The binder covers a largely helical, hydrophobic surface on a PadR family transcriptional regulator from Bacillota, with loops and charged side chains around the rim. Its first helix lies across the middle of that surface, and its second and third helices meet the flanks.

Target sequence: MNTELLKGVVEIFILGLVFKKDSYGYEIAKNIKDLSNEKYAIAEGTLYPALKRLENKGCLKSYMHFNQENKRKRKYYKITEDGKKEFFSKCQEFKELGSLIKYLEEGICK

Starting binder: SNEEYEKLADFNFKMMFAAFLVLMIVAQFGEEMSDEEIAEEVMEILKEKHPDLSEEELEEIEEFVKNFVKLARSQ

Predicted starting complex, target first:
Amino acid sequence: MNTELLKGVVEIFILGLVFKKDSYGYEIAKNIKDLSNEKYAIAEGTLYPALKRLENKGCLKSYMHFNQENKRKRKYYKITEDGKKEFFSKCQEFKELGSLIKYLEEGICK
Amino acid sequence: SNEEYEKLADFNFKMMFAAFLVLMIVAQFGEEMSDEEIAEEVMEILKEKHPDLSEEELEEIEEFVKNFVKLARSQ
């Protein structure tokens, strides 16, 4: 498997999930598994580095939320305006197959 | 409009979900399945999870999926 292709698709897919609603790592992993009828899951070793790369690129920003009812403190991610632009731009590039290799080698949020 | 923006984002999300499924299936079953079989499996899952997709949307995603399987396989 081409690791750069996987990283690119995973990053854009995560942007799409967070575009719909601010979310945290466990919830993102659960949504991915639910969408595939439990057949496919994203490994933590893939998910959390992707979230970090997206944050470092400025496509996501994080904030801490403390839930008083269950006493849980969670790191939430919110898509930025740059992240929204990247999501639409990269989705268009995927539609144009001639750009896929270039997209995957160059990464996201640049 | 804001409604059109959200509809495009939702379609794009479903297309990227299909791309993700292609990569997972190729990685796990690529030696056992043809390109056509992979595309059929992805589209079957997509139709089940997103019954609201129009025929036009399904055709666009299927064309994307068929091409993306070839790309994923060539990597």
């Amino acid at each position: 498997m081409n690791t750069e292709l996987l990283k690119g698709v995973v990053e854009i897919f995560i942007l799409g999930l967070v575009f719909k609603k601010d979310s945290y790592g466990y919830e993102i992993a659960k949504n991915i598994k639910d969408l595939s009828n439990e057949k496919y899951a994203i490994a933590e070793g893939t998910l959390y580095p992707a979230l970090k790369r997206l944050e470092n690129k400025g496509c996501l920003k994080s904030y801490m939320h403390f839930n008083q009812e269950n006493k849980r403190k969670r790191k939430y991610y919110k898509i930025t305006e740059d992240g929204k632009k990247e999501f639409f731009s990269k989705c268009q590039e995927f539609k144009e197959l001639g750009s896929l290799i270039k997209y995957l080698e160059e990464g996201i949020c640049k | 409009s804001n409604e059109e923006y959200e509809k495009l984002a939702d379609f794009n999300f479903k297309m990227m979900f299909a791309a993700f499924l292609v990569l997972m299936i190729v990685a796990q079953f690529g030696e056992e399945m043809s390109d056509e079989e992979i595309a059929e499996e992805v589209m079957e899952i997509l139709k089940e999870k997103h019954p609201d997709l129009s025929e036009e949307e399904l055709e666009e995603i299927e064309e994307f999926v068929k091409n993306f399987v070839k790309l994923a396989r060539s990597q």

The structures here are models, so every effect on binding is a prediction drawn from them. All edits are in the binder. Each variant is built on and compared with the template, the best design so far, and its edits carry forward only if it improves on that template.

We start with M16->S + Q75->M. Binder M16 sits in helix 1 against target V9, I12, C91 and F94, while the terminal Q75 hydrogen-bonds to target N2. The effect on binding is a probable large impairment. M75 still bonds to N2 through its backbone and adds target L5, but S16 keeps only I12. A small polar side chain probably leaves that hydrophobic pocket underfilled, though either edit could contribute.

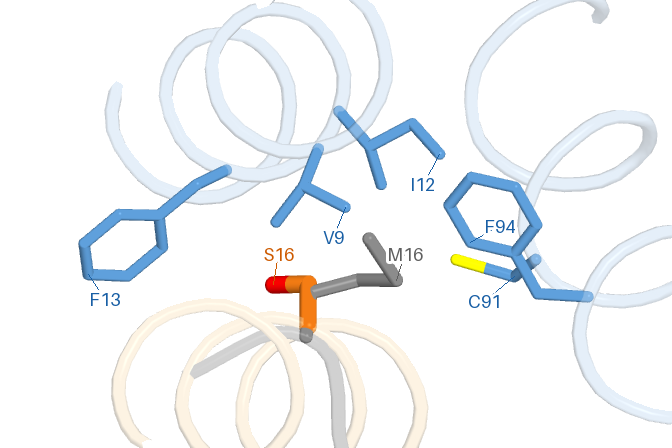
M16->S beside target V9, I12, F13, C91 and F94, with the old side chain gray, the new one orange and target residues blue. Here and below, any dashes link polar atoms that lie close in one sampled model; the text goes by what most predictions agree on, which may be fewer bonds.

In I45->L + N67->D, I45 of helix 2 only grazes target L35 and Y40, and N67 of helix 3 has no steady partner. This variant shows better predicted binding and becomes the template. L45 rests on target S36 and N37, while D67 meets target G98 and forms a salt bridge with K102. Either the packing or the charge pairing could account for the gain.

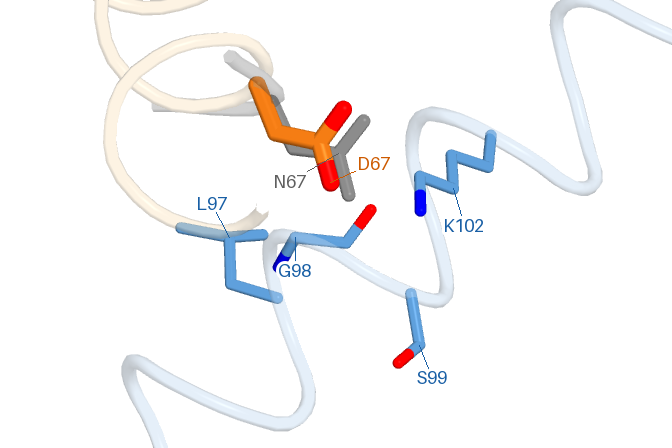
N67->D with target L97, G98, S99 and K102.

F11->Y adds a hydroxyl to a helix 1 ring that just brushes target K95. Under this edit, predicted affinity goes down sharply. Y11 now lies against K95, while a few contacts elsewhere slip, including binder D67 with target G98. These small shifts do not explain so large a loss.

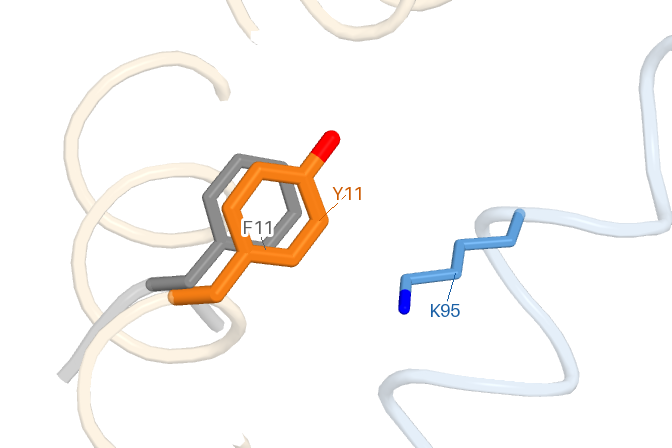
F11->Y next to target K95.

A9->K + F17->I changes two helix 1 positions: A9 touches target F19 and F88, and F17 touches target F13, I32, L35 and S36. With this pair, the modelled hold loosens greatly. K9 keeps the same partners, but I17 reaches only target F13 and L35. Losing the broad ring may be costly, as may placing a charge between two aromatics.

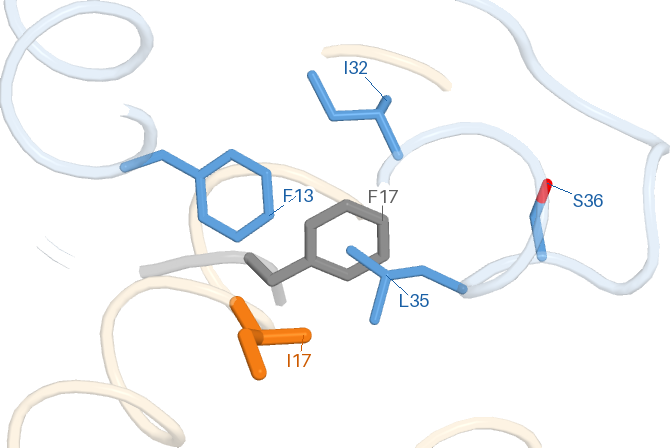
F17->I among target F13, I32, L35 and S36.

F20->Y alters a helix 1 ring seated on target V10, F13 and I32. Honestly, this mutant looks like an improvement in the model, and it becomes the template. Y20 keeps those partners, adds target L6 and hydrogen-bonds to the backbone of target Y40. The site seems to suit a hydrophobic ring with a polar tip that can reach the loop.

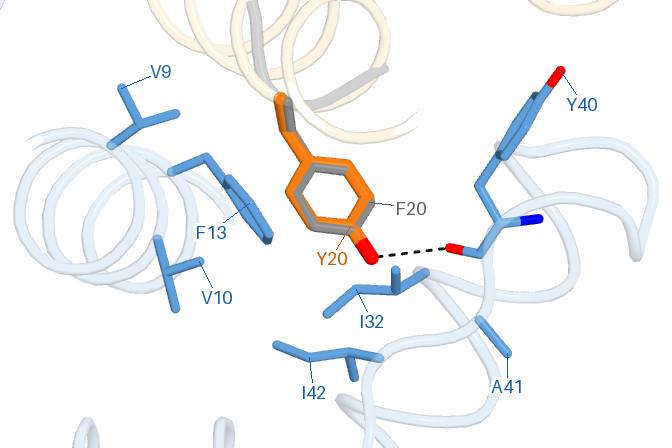
F20->Y with target V9, V10, F13, I32, Y40, A41 and I42.

L23->V shortens a helix 1 side chain lying on target L5, L6 and V9. Here predicted binding goes up, and we carry the edit forward. V23 trades L5 for target M1, while binder F29 gains target Y40 and binder F68 regains target V9. Other contacts are lost, but the compact valine may let the binder settle more comfortably.

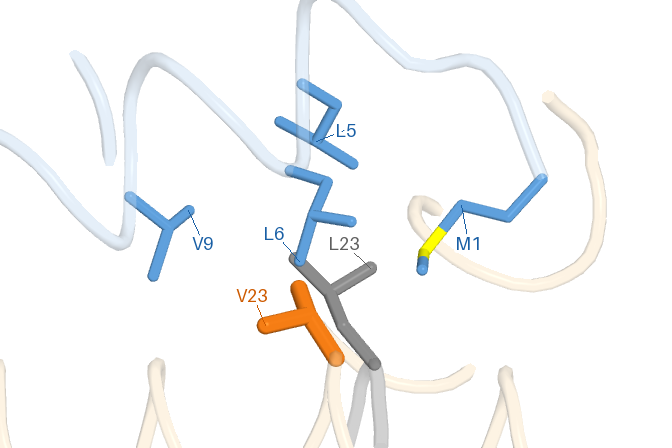
L23->V against target M1, L5, L6 and V9.

E60->K + E63->Q removes two acids from helix 3, where E60 forms a salt bridge with target K95 and E63 skims target K102. The result is a probable wash. K60 has no steady partner, and Q63 remains marginal. The bridge apparently contributes little, as is common for ion pairs near solvent.

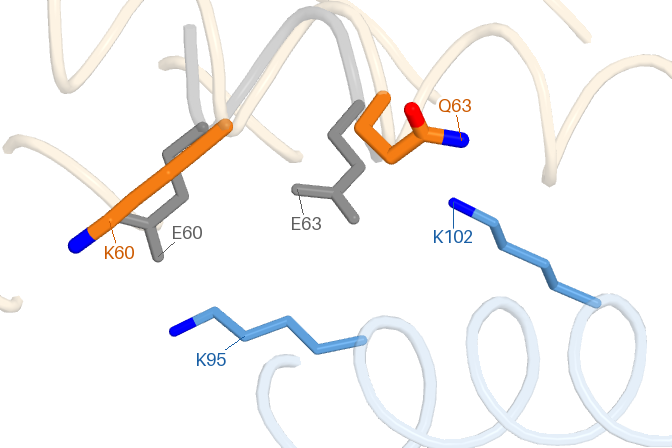
E60->K + E63->Q near target K95 and K102.

For A9->F + L21->H, we return to binder A9 on target F19 and F88, along with L21, which rests on target Y40 from the same helix. The variant shows essentially unchanged predicted binding. F9 spreads onto target G16, K20 and F87, and H21 adds target S36, but binder D10 loses its salt bridge to K20. Gains and losses may simply cancel.

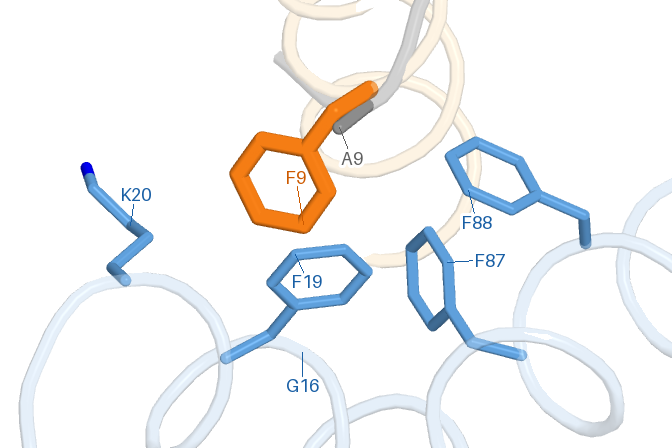
A9->F with target G16, F19, K20, F87 and F88.

Y20->N replaces the ring that sits on target V10, F13 and I32 and bonds to the target Y40 backbone. Under this edit, computed affinity falls steeply. N20 touches only target V9 and F13. Asparagine can make hydrogen bonds, but it is presumably too short to reach the loop and too polar for the pocket.

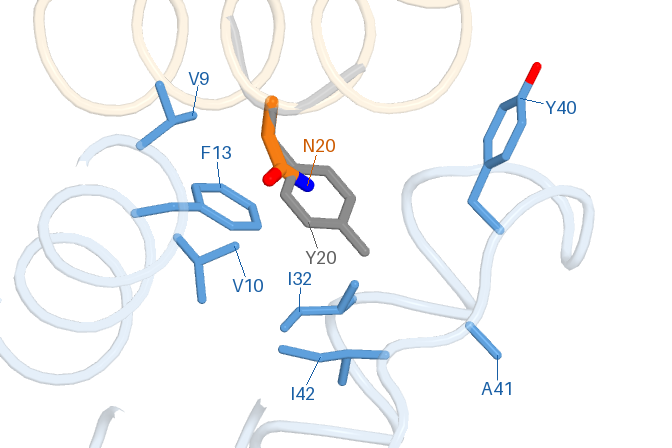
Y20->N among target V9, V10, F13, I32, Y40, A41 and I42.

M24->W enlarges a helix 1 residue that leans on target Y40. With it, the predicted hold is about the same. W24 keeps Y40 and hydrogen-bonds to the backbone of target A41, while binder F29 loses Y40. The tryptophan seems to exchange one interaction for another.

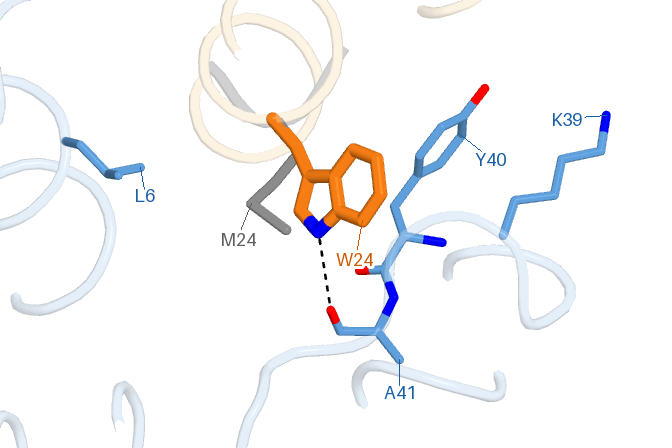
M24->W beside target L6, K39, Y40 and A41.

Y20->F + V23->A trims both the tyrosine bonded to the target Y40 backbone and the valine on target M1, L6 and V9. Honestly, the modelled mutant looks like a big step backward. F20 keeps its hydrophobic partners without the hydrogen bond, and A23 retains only M1. Both losses plausibly matter, with alanine too small to cover the patch that valine fills.

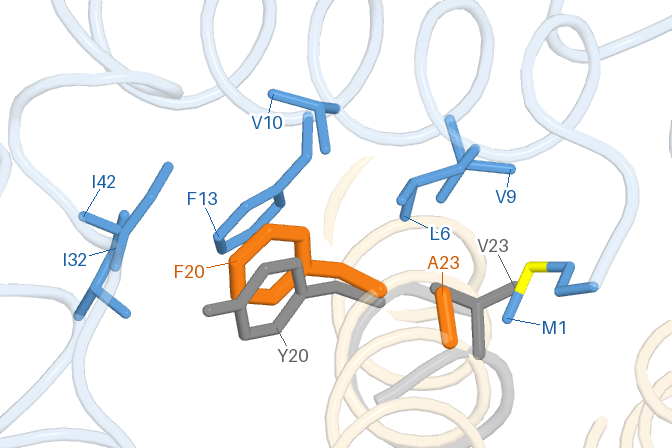
Y20->F + V23->A with target M1, L6, V9, V10, F13, I32 and I42.

A72->N changes a helix 3 alanine in glancing contact with target M1 and L5. Predicted binding goes down. N72 only grazes target L6, and binder F64 and Q75 lose target K95 and L5, respectively. A larger polar group may sit poorly beside these hydrophobic residues, though the contacts offer little evidence.

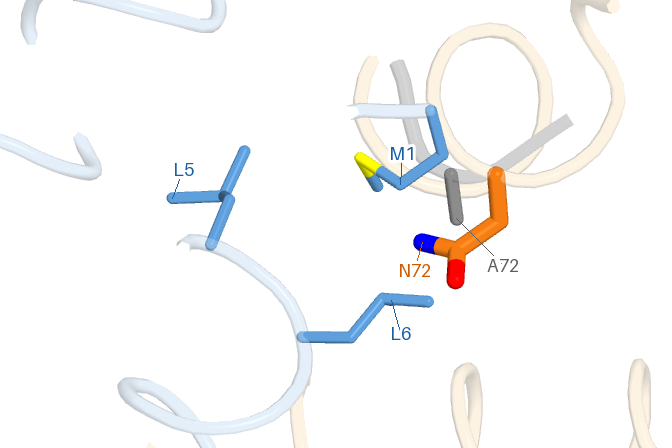
A72->N near target M1, L5 and L6.

F68->Y modifies the helix 3 ring resting on target V9 and F94. This one is a probable impairment. Y68 keeps F94 but swaps V9 for target L5, and makes no hydrogen bond to the target. Unlike at binder position 20, the hydroxyl probably enters greasy surroundings with nothing to repay the loss of its water.

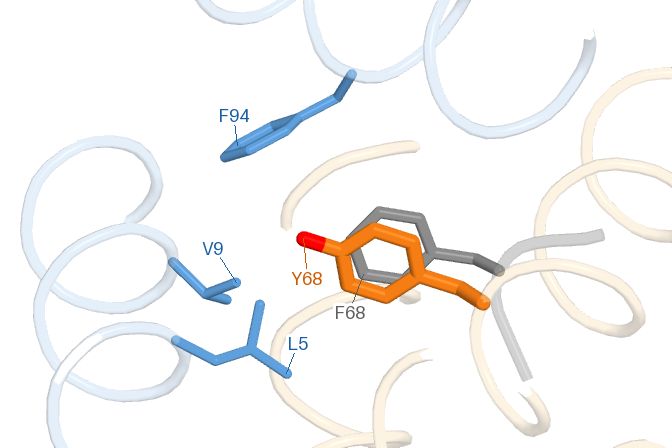
F68->Y against target L5, V9 and F94.

E41->D shortens a helix 2 acid that forms a salt bridge with target K39 and a hydrogen bond with target Y40. The variant shows much the same predicted binding. D41 has no steady contact with the target, so this polar link at the rim also appears dispensable.

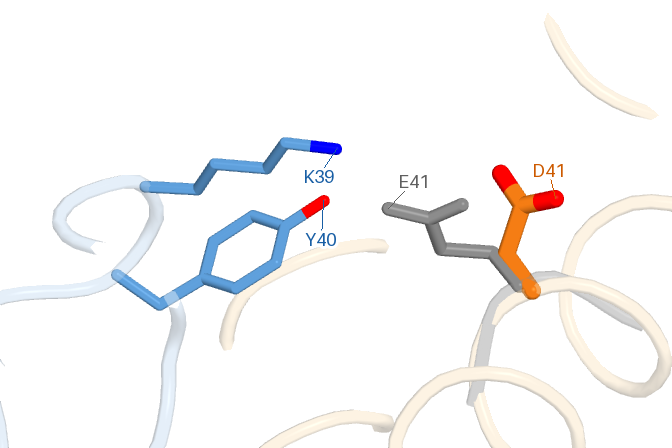
E41->D beside target K39 and Y40.

F13->Y alters the binder's helix 1 ring that lies over target F13, G16, L17 and K20. Under this edit, expected affinity holds steady. Y13 keeps all four partners, suggesting that the ring does the work and the hydroxyl is merely accommodated.

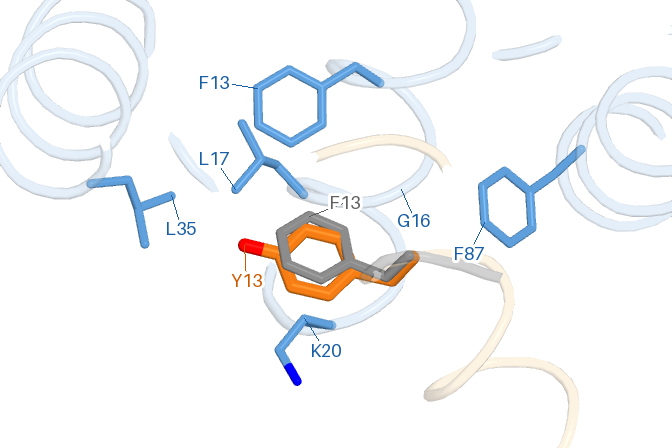
Binder F13->Y with target F13, G16, L17, K20, L35 and F87.

Y20->F alone removes just the hydroxyl that bonds to the target Y40 backbone. With it, the modelled hold loosens. F20 still sits on target V10, F13 and I32, which supports a real role for the hydrogen bond, although binder L45 also loses target Y40. The drop is milder than with Y20->F + V23->A, implying that alanine at 23 carries its own cost.

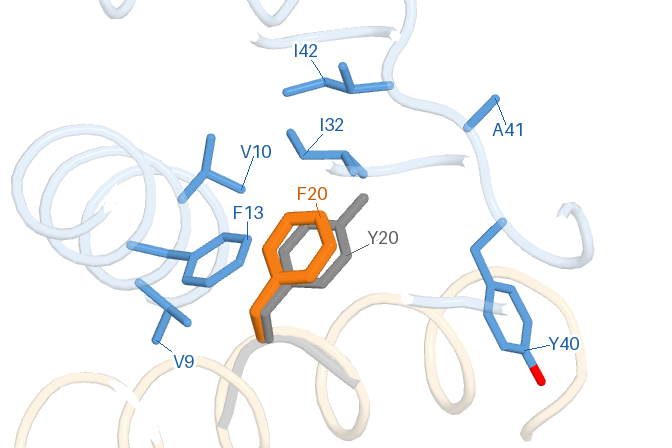
Y20->F among target V9, V10, F13, I32, Y40, A41 and I42.

M16->G + Y20->F pairs that same hydroxyl removal with an edit to the methionine nestled among target V9, I12, F13, C91 and F94. Honestly, the prediction looks like a major step backward. G16 scarcely meets target I12 and F13, and F20 again lacks the hydrogen bond. The loss exceeds that of Y20->F alone, probably because glycine empties the pocket and may also weaken the helix.

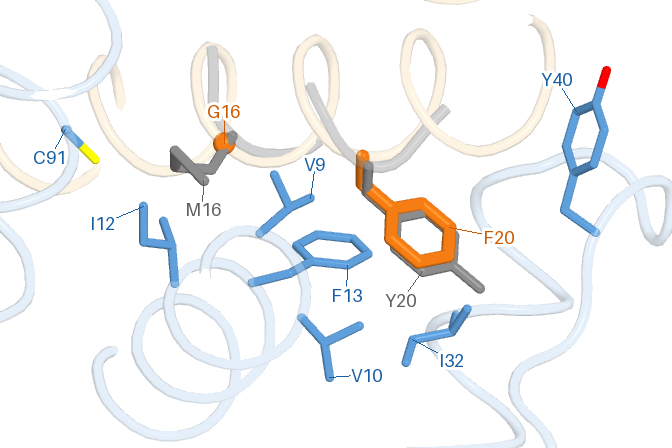
M16->G + Y20->F with target V9, V10, I12, F13, I32, Y40 and C91.

F13->N + Y20->R replaces two binder rings, one over target F13, G16, L17 and K20, the other on target V10, F13 and I32. Predicted binding goes down drastically. The model cannot place this binder reliably, so there are no new contacts to interpret. Putting polar and charged groups at two hydrophobic anchors is the likely cause, but their shares cannot be separated.

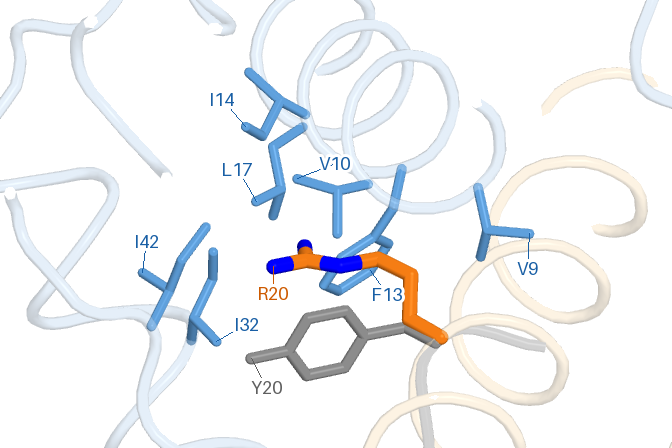
Y20->R, with the variant laid onto the template's pose, near target V9, V10, F13, I14, L17, I32 and I42.

L45->I restores the original helix 2 residue in place of a leucine touching target S36, N37 and Y40. Predicted binding stays put. I45 keeps only Y40, so the other contacts seem to add little. This points to N67->D as the likelier source of the earlier paired gain, although the template has changed since then.

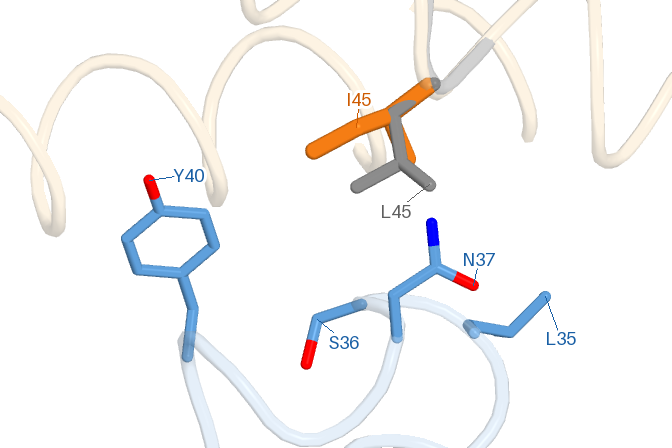
L45->I beside target L35, S36, N37 and Y40.

The best design overall carries F20->Y + L23->V + I45->L + N67->D. It is predicted to bind far better than the starting design, and its interface is modelled with confidence.

Final binder: SNEEYEKLADFNFKMMFAAYLVVMIVAQFGEEMSDEEIAEEVMELLKEKHPDLSEEELEEIEEFVKDFVKLARSQ

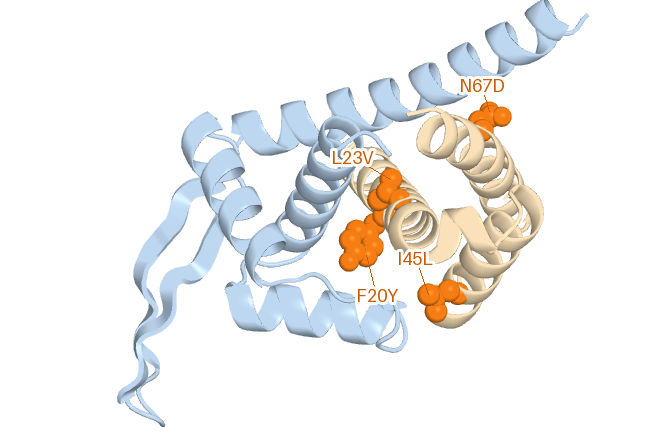
The whole final complex, with the target pale blue, the binder pale orange and the side chains that differ from the start as orange spheres.

For this target, the predictions favor a hydrophobic core carried by binder helix 1. Position 20 does best with tyrosine, whose ring covers target V10, F13 and I32 while its hydroxyl reaches the target Y40 backbone. Binder position 16 appears to need a long hydrophobic side chain such as methionine, and 23 prefers valine to leucine or alanine. Position 13 accepts phenylalanine or tyrosine, and phenylalanine is the safer choice at 17, although that position was only changed in a pair.

On binder helix 3, the models favor phenylalanine at 68, alanine at 72 and probably aspartate at 67. That aspartate faces target K102, though its salt bridge does not persist in the final model. The rim is more forgiving: the salt bridges from binder 41 and 60 seem optional, and added contacts at 24 or 45 bring no clear gain. The predictions argue against shrinking the core side chains, replacing them with small polar or charged ones, or adding a hydroxyl at binder 11 or 68.